# Shaping a nanobody against a bacterial ferredoxin

The target is a bacterial ferredoxin, a member of a family of small iron-sulfur electron carriers.

Target sequence: MTENKDTDTKKKKVHKIVVDRKTCIGAATCIVIAPDAFELDVENIAVVKANAENMDDDTLLMAAQSCPTGAIFLYDEEGNQIYPKPQS

Starting nanobody: QVQLQESGGGSVQPGGSLTLSCAASGYTYDPIATGWFRQAPGKENEGVAAILFSDGRTTYADSVKGRFTISRDNAKDTVYLRMNSLKPEDTAIYYCASVFYDSARRRAYLYWGQGTQVTVSS

Predicted starting complex, target first:
Amino acid sequence: MTENKDTDTKKKKVHKIVVDRKTCIGAATCIVIAPDAFELDVENIAVVKANAENMDDDTLLMAAQSCPTGAIFLYDEEGNQIYPKPQS
Amino acid sequence: QVQLQESGGGSVQPGGSLTLSCAASGYTYDPIATGWFRQAPGKENEGVAAILFSDGRTTYADSVKGRFTISRDNAKDTVYLRMNSLKPEDTAIYYCASVFYDSARRRAYLYWGQGTQVTVSS
Repeated sequence: MTENKDTDTKKKKVHKIVVDRKTCIGAATCIVIAPDAFELDVENIAVVKANAENMDDDTLLMAAQSCPTGAIFLYDEEGNQIYPKPQS
Repeated sequence: QVQLQESGGGSVQPGGSLTLSCAASGYTYDPIATGWFRQAPGKENEGVAAILFSDGRTTYADSVKGRFTISRDNAKDTVYLRMNSLKPEDTAIYYCASVFYDSARRRAYLYWGQGTQVTVSS
């Protein structure tokens, strides 16, 4: 199976990861999907681990999309929101 | 009560293959993701592979990419980890973990299996 979209190999890179503690319900899907990027703190809220941005972008996006309450936000190097998709 | 049962572990020589199974029972809410983790003697628990049930996407640790495959059967009670080209460094206890989501209560539940030993040595 081949994909003929050669521009997809140069993709934006997740640079910052933020968890909204008020929205997070401790769903742990992000920990199961991206355990090198997320862990649960003592209050069962997902927190971002050191060097989490070093995980590949597709895995980080998958983890964010797996959160049932939408508590995970991803930003690029310039501070633009990658996920959830911006509406500006 | 939700229970996860791992099976399929054992001893193989380097280059061998094993397939692990994670069977879920006793749940009342649909699972939304399952991951495989492993812990080698003297090492931290590490993620190996995961599958998201909503669309079937998978992710793998760099150390196992191209050698391991996570999959799910059509009955959705069992998740598999097919391990090919096994190396001594793959020796560990392998655990599955699954997340179940109750949308009505907005609560999630994470469950772990008991673990199954995989030993790769010549």

The site combines helical residues, including T29, V32, I33, M62, Q65 and S66, with loop residues such as I25 to A28 and P68. Numbering runs sequentially along each chain, without an antibody numbering scheme. All structures and substitution effects here are computed, not measured.

## 1. Positions 59 and 101

If the binder takes on T to L at position 59 and Y to M at position 101, engagement will likely be severely impaired. Its T59, in CDR2, lies against target I33 and M62 and hydrogen-bonds to the target's own T59, which leucine's side chain cannot do. Its Y101, in CDR3, meets target I25 and P68. The variant has no reliable pose, and either substitution could be responsible.

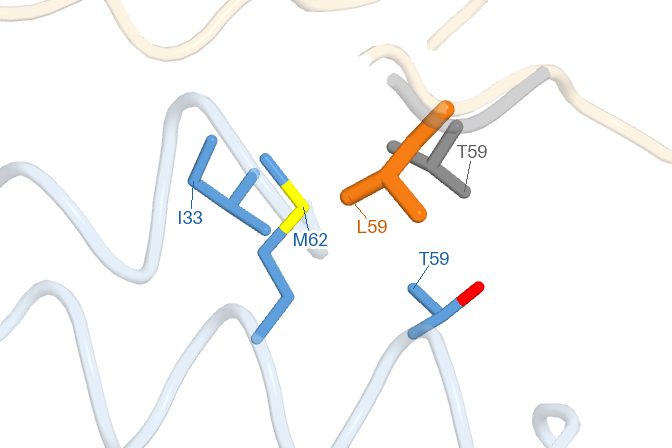
Binder T59L near target I33, T59 and M62, with the old side chain gray, the new one orange and target residues blue. Dashes in these pictures mark polar contacts in a single prediction; the text follows the consensus of the predictions, so the two can differ.

## 2. Positions 32 and 33

Computed for I to L at position 32 and A to V at position 33: tighter binding. In CDR1, L32 keeps target T29 and adds P68, while V33 settles against target T29, V32 and I33, which alanine only grazes. Better filling of this largely nonpolar patch may outweigh the packing lost at binder V99 and L110. This becomes the running best.

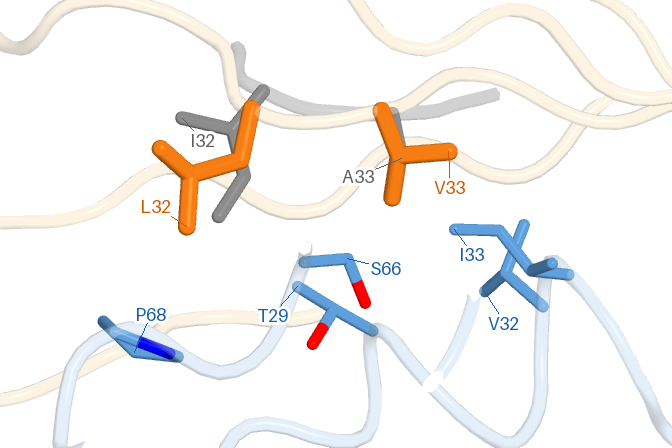
Binder I32L and A33V with target T29, V32, I33 and P68.

## 3. Positions 101 and 103

With Y to F at position 101 and S to Y at position 103, predicted engagement intensifies. F101 covers target I25 and P68 just as tyrosine does, and neither residue at 103 makes steady contact, so the contacts leave the gain unexplained. Both substitutions carry forward.

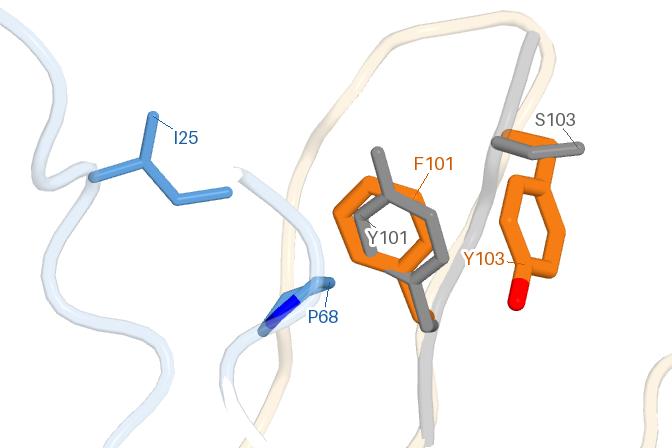
Binder Y101F and S103Y with target I25 and P68.

## 4. Positions 57 and 108

In this binder, R to K at position 57 with A to V at position 108 sharply reduces predicted binding. Lysine keeps target M62 but loses arginine's hydrogen bond to Q65, suggesting that charge alone is insufficient. V108 still meets target A27, and binder L110 regains A28, but F101 loses target I25. The running best stands.

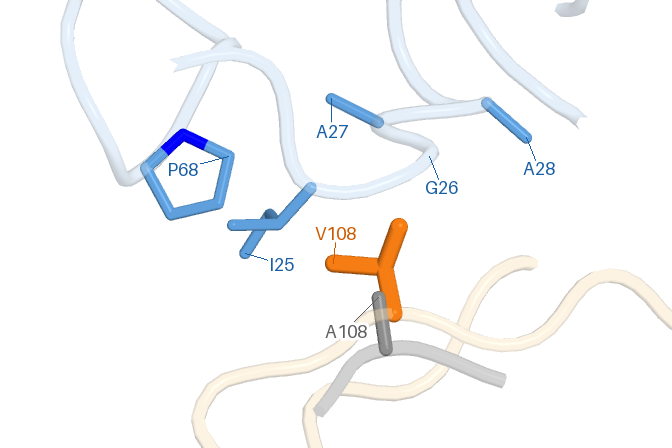
Binder A108V beside target I25 to A28 and P68.

## 5. Positions 52 and 101

Predicted binding verdict, L to Q at position 52 and F to Y at position 101: greatly worsened. No dependable pose emerges. Tyrosine at 101 allows a pose in earlier designs, so suspicion falls on the polar amide replacing L52, which rests against target M62 and S66.

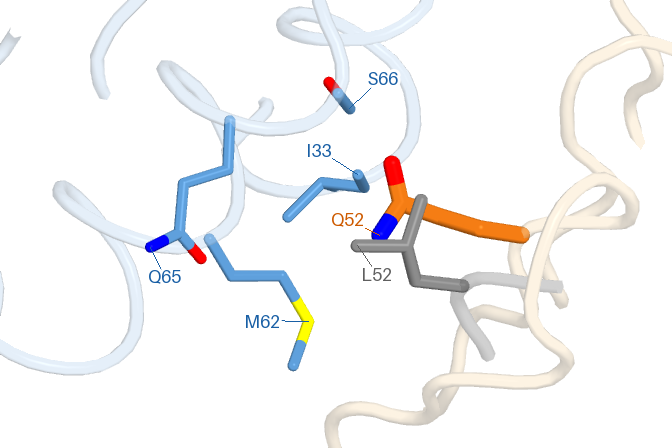
Binder L52Q near target M62, Q65 and S66.

## 6. Positions 52 and 57

If the binder takes on L to S at position 52 and R to E at position 57, engagement will likely be badly impaired. The pose becomes uncertain. Both original residues cover target M62. Serine offers it little surface, and glutamate reverses the charge of the residue that bonds to target Q65.

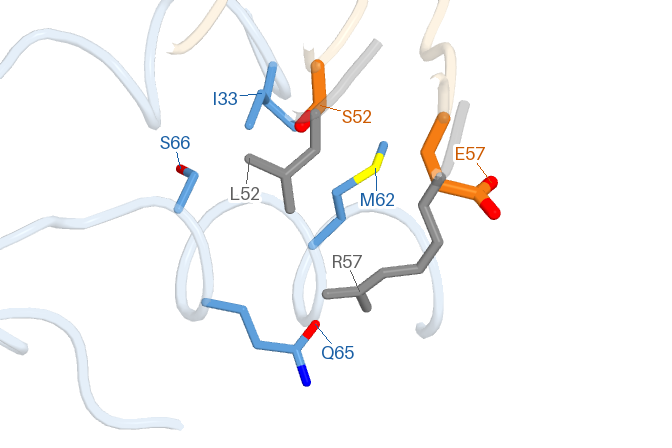
Binder L52S and R57E with target M62, Q65 and S66.

## 7. Positions 32 and 33

Computed for L to F at position 32 and V to T at position 33: much weaker binding. Despite its size, phenylalanine only brushes target T29 and P68. Threonine resembles valine in shape but loses target I33, perhaps because its hydroxyl suits that nonpolar neighbor poorly.

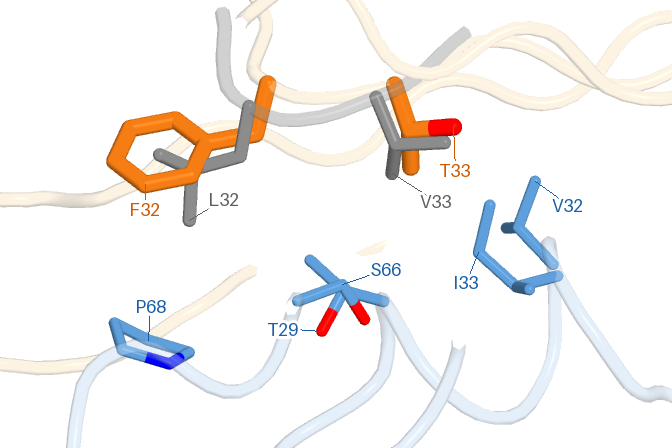
Binder L32F and V33T with target T29, V32, I33 and P68.

## 8. Positions 32 and 33

With L to I at position 32 and V to L at position 33, predicted engagement wanes steeply. Both positions keep their target partners, T29 and P68 for the first and T29, V32 and I33 for the second. Contacts alone do not explain the loss, though branching and volume may matter.

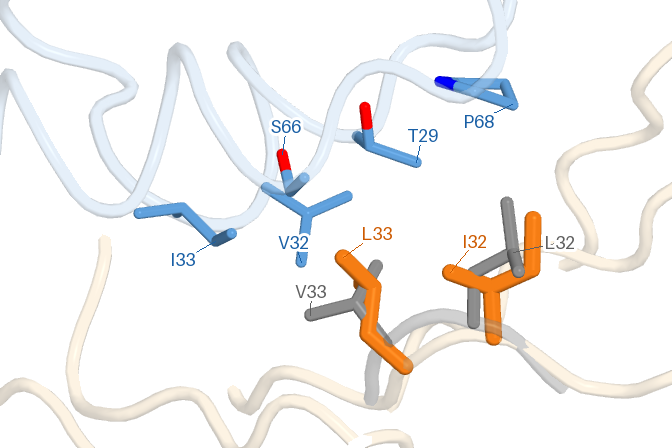
Binder L32I and V33L with target T29, V32, I33 and P68.

## 9. Positions 35 and 52

In this binder, G to M at position 35 with L to K at position 52 greatly reduces predicted binding. No credible pose remains. G35, in CDR1, just skims target V32, so methionine may crowd that spot, while lysine would bring a charge up to the target's nonpolar M62.

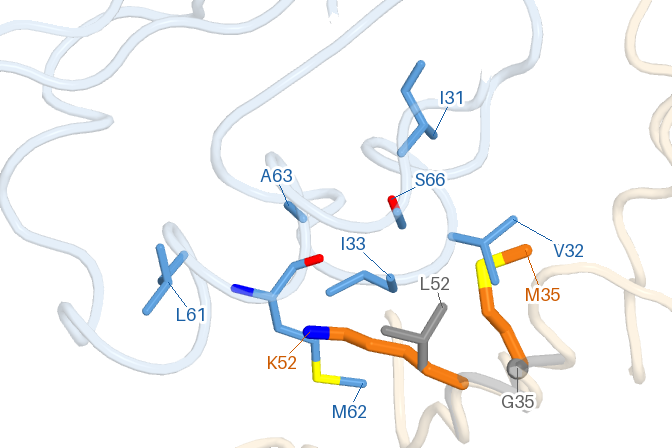
Binder G35M and L52K, laid onto the earlier design's pose, near target V32, I33, M62 and S66.

## 10. Positions 32 and 52

Predicted binding verdict, L to N at position 32 and L to M at position 52: worsened. Methionine, hydrophobic like leucine, preserves contact with target M62 and S66. Polar asparagine hardly reaches target T29 and P68, making it the likelier cause.

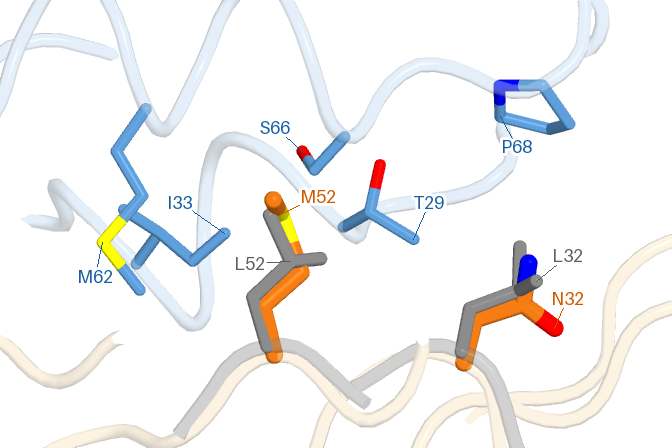
Binder L32N and L52M with target T29, M62, S66 and P68.

## 11. Positions 57 and 101

If the binder takes on R to F at position 57 and F to L at position 101, engagement will likely be heavily impaired. The binder cannot be placed reliably. Phenylalanine has no donor for target Q65, and leucine removes the flat ring over target I25 and P68. Either loss could matter.

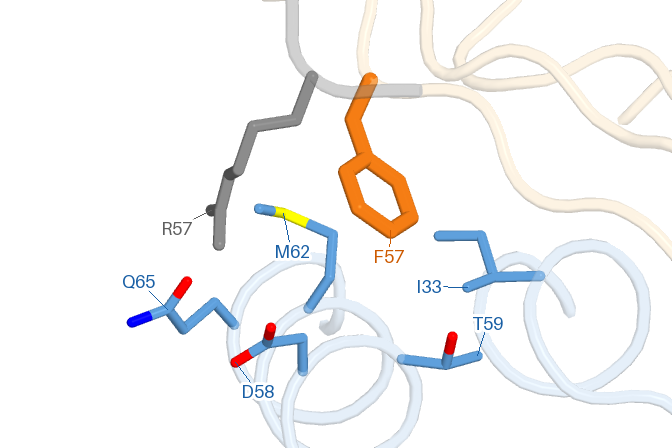
Binder R57F near target T59, M62 and Q65.

## 12. Positions 50 and 51

Computed for A to P at position 50 and I to M at position 51: weaker binding. Proline keeps target I33 but trades V32 for M62, and it may distort the strand leading into CDR2. Position 51 makes only glancing contact with target M62, before and after.

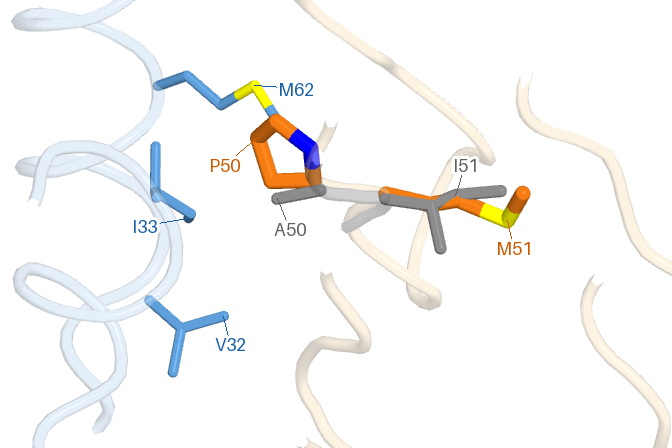
Binder A50P and I51M with target V32, I33 and M62.

## 13. Positions 52 and 108

With L to Q at position 52 and A to Q at position 108, predicted engagement falls sharply. Q108 adds target G26 and P68 and hydrogen-bonds to the backbone of A28 and T29. However, Q52 loses target M62, and binder L32 and F101 both lose P68. The new bonds apparently cannot offset that lost packing.

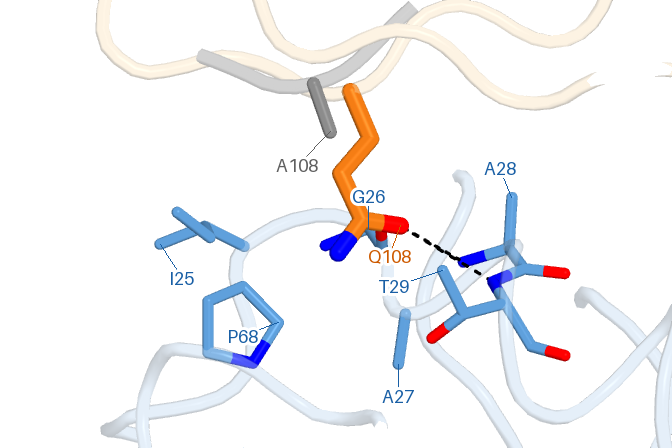
Binder A108Q among target G26 to T29 and P68.

## 14. Positions 107 and 110

In this binder, R to K at position 107 with L to K at position 110 boosts predicted binding. In CDR3, L110 only grazes target A28 and V32, whereas K110 hydrogen-bonds to the backbone of G26. Position 107 goes from marginal contact with target I25 to no steady contact. The new bond is the plausible source of the gain, and the pair joins the running best.

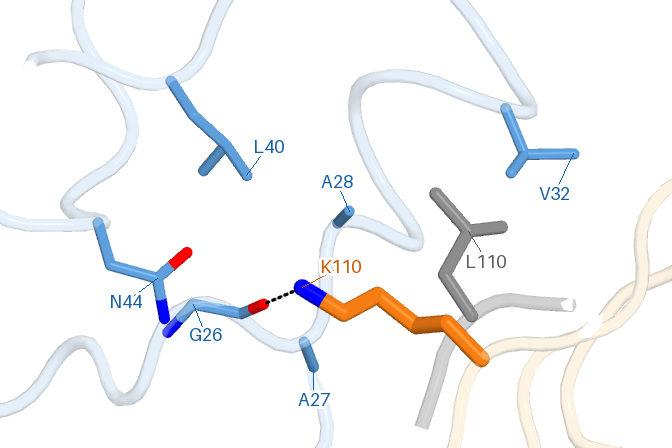
Binder L110K near target G26, A27, A28 and V32.

## 15. Positions 101 and 108

Predicted binding verdict, F to M at position 101 and A to F at position 108: much worsened. F108 spreads from target A27 onto I25 and P68, while M101 loses its hold on both. Binder L32 loses target P68, V99 loses A27, and K110's bond disappears. Bulk at 108 may displace its neighbors.

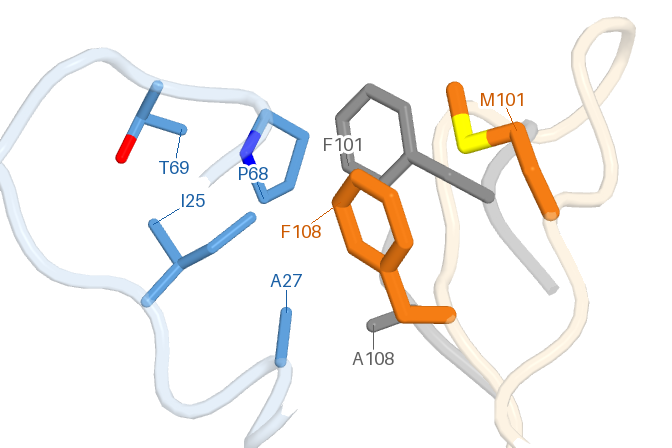
Binder F101M and A108F with target I25, A27 and P68.

## 16. Positions 51 and 52

If the binder takes on I to T at position 51 and L to V at position 52, engagement will likely be greatly impaired. No trustworthy pose results. Valine is hydrophobic but may be too short for target M62 and S66. I51 scarcely meets the target, so threonine might instead disturb the nanobody's own packing.

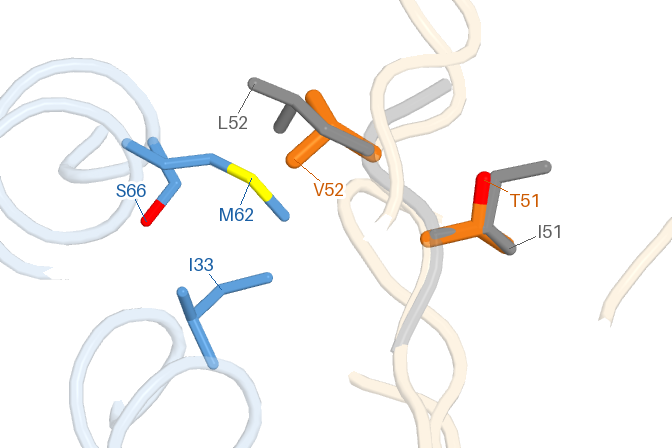
Binder I51T and L52V with target I33, M62 and S66.

## 17. Positions 33 and 106

Computed for V to M at position 33 and R to T at position 106: far weaker binding. The pose is again uncertain. R106 has only slight contact with target I25 and T69, so the stronger suspect is methionine overfilling valine's place against target T29, V32 and I33.

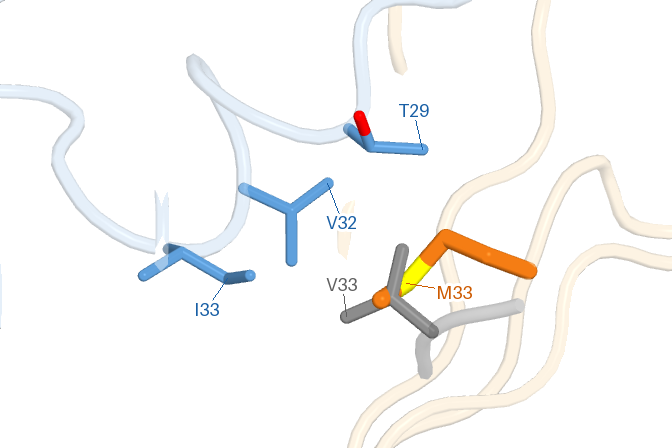
Binder V33M with target T29, V32 and I33.

## What this target wants

The best design is that of step 14, carrying I32L, A33V, Y101F, S103Y, R107K and L110K. It has a confidently modelled interface and is predicted to bind far better than the start.

Final sequence: QVQLQESGGGSVQPGGSLTLSCAASGYTYDPLVTGWFRQAPGKENEGVAAILFSDGRTTYADSVKGRFTISRDNAKDTVYLRMNSLKPEDTAIYYCASVFFDYARRKAYKYWGQGTQVTVSS

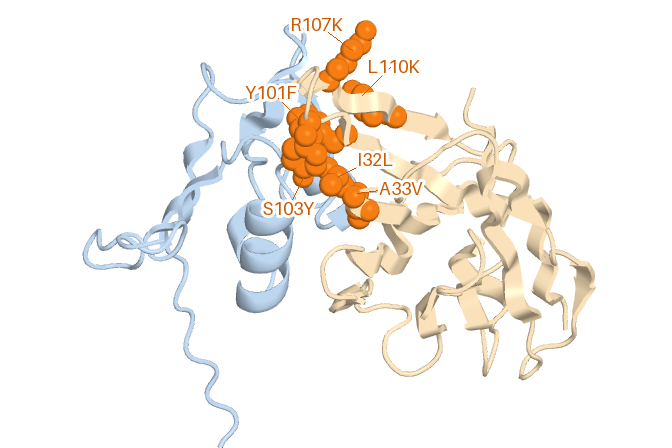
The final complex, with the target pale blue, the binder pale orange and side chains that differ from the start as orange spheres.

Because every step pairs substitutions, individual preferences remain inferences. The predictions favor closely fitted nonpolar side chains: binder L32 against target T29 and P68, V33 against T29, V32 and I33, L52 against M62 and S66, and an aromatic ring at 101 over I25 and P68. Binder A50, V99, A108 and framework F37 complete the packing.

They also favor hydrogen-bonding side chains in particular places: binder R57 for target Q65, binder T59 for target T59, and binder K110 for the target's G26 backbone.

The predictions disfavor short or polar residues at binder position 52, departures from L32 and V33, proline at 50, added bulk at 35 or 108, and loss of R57, the hydroxyl at 59 or the ring at 101. They favor new contacts that leave the existing packing intact.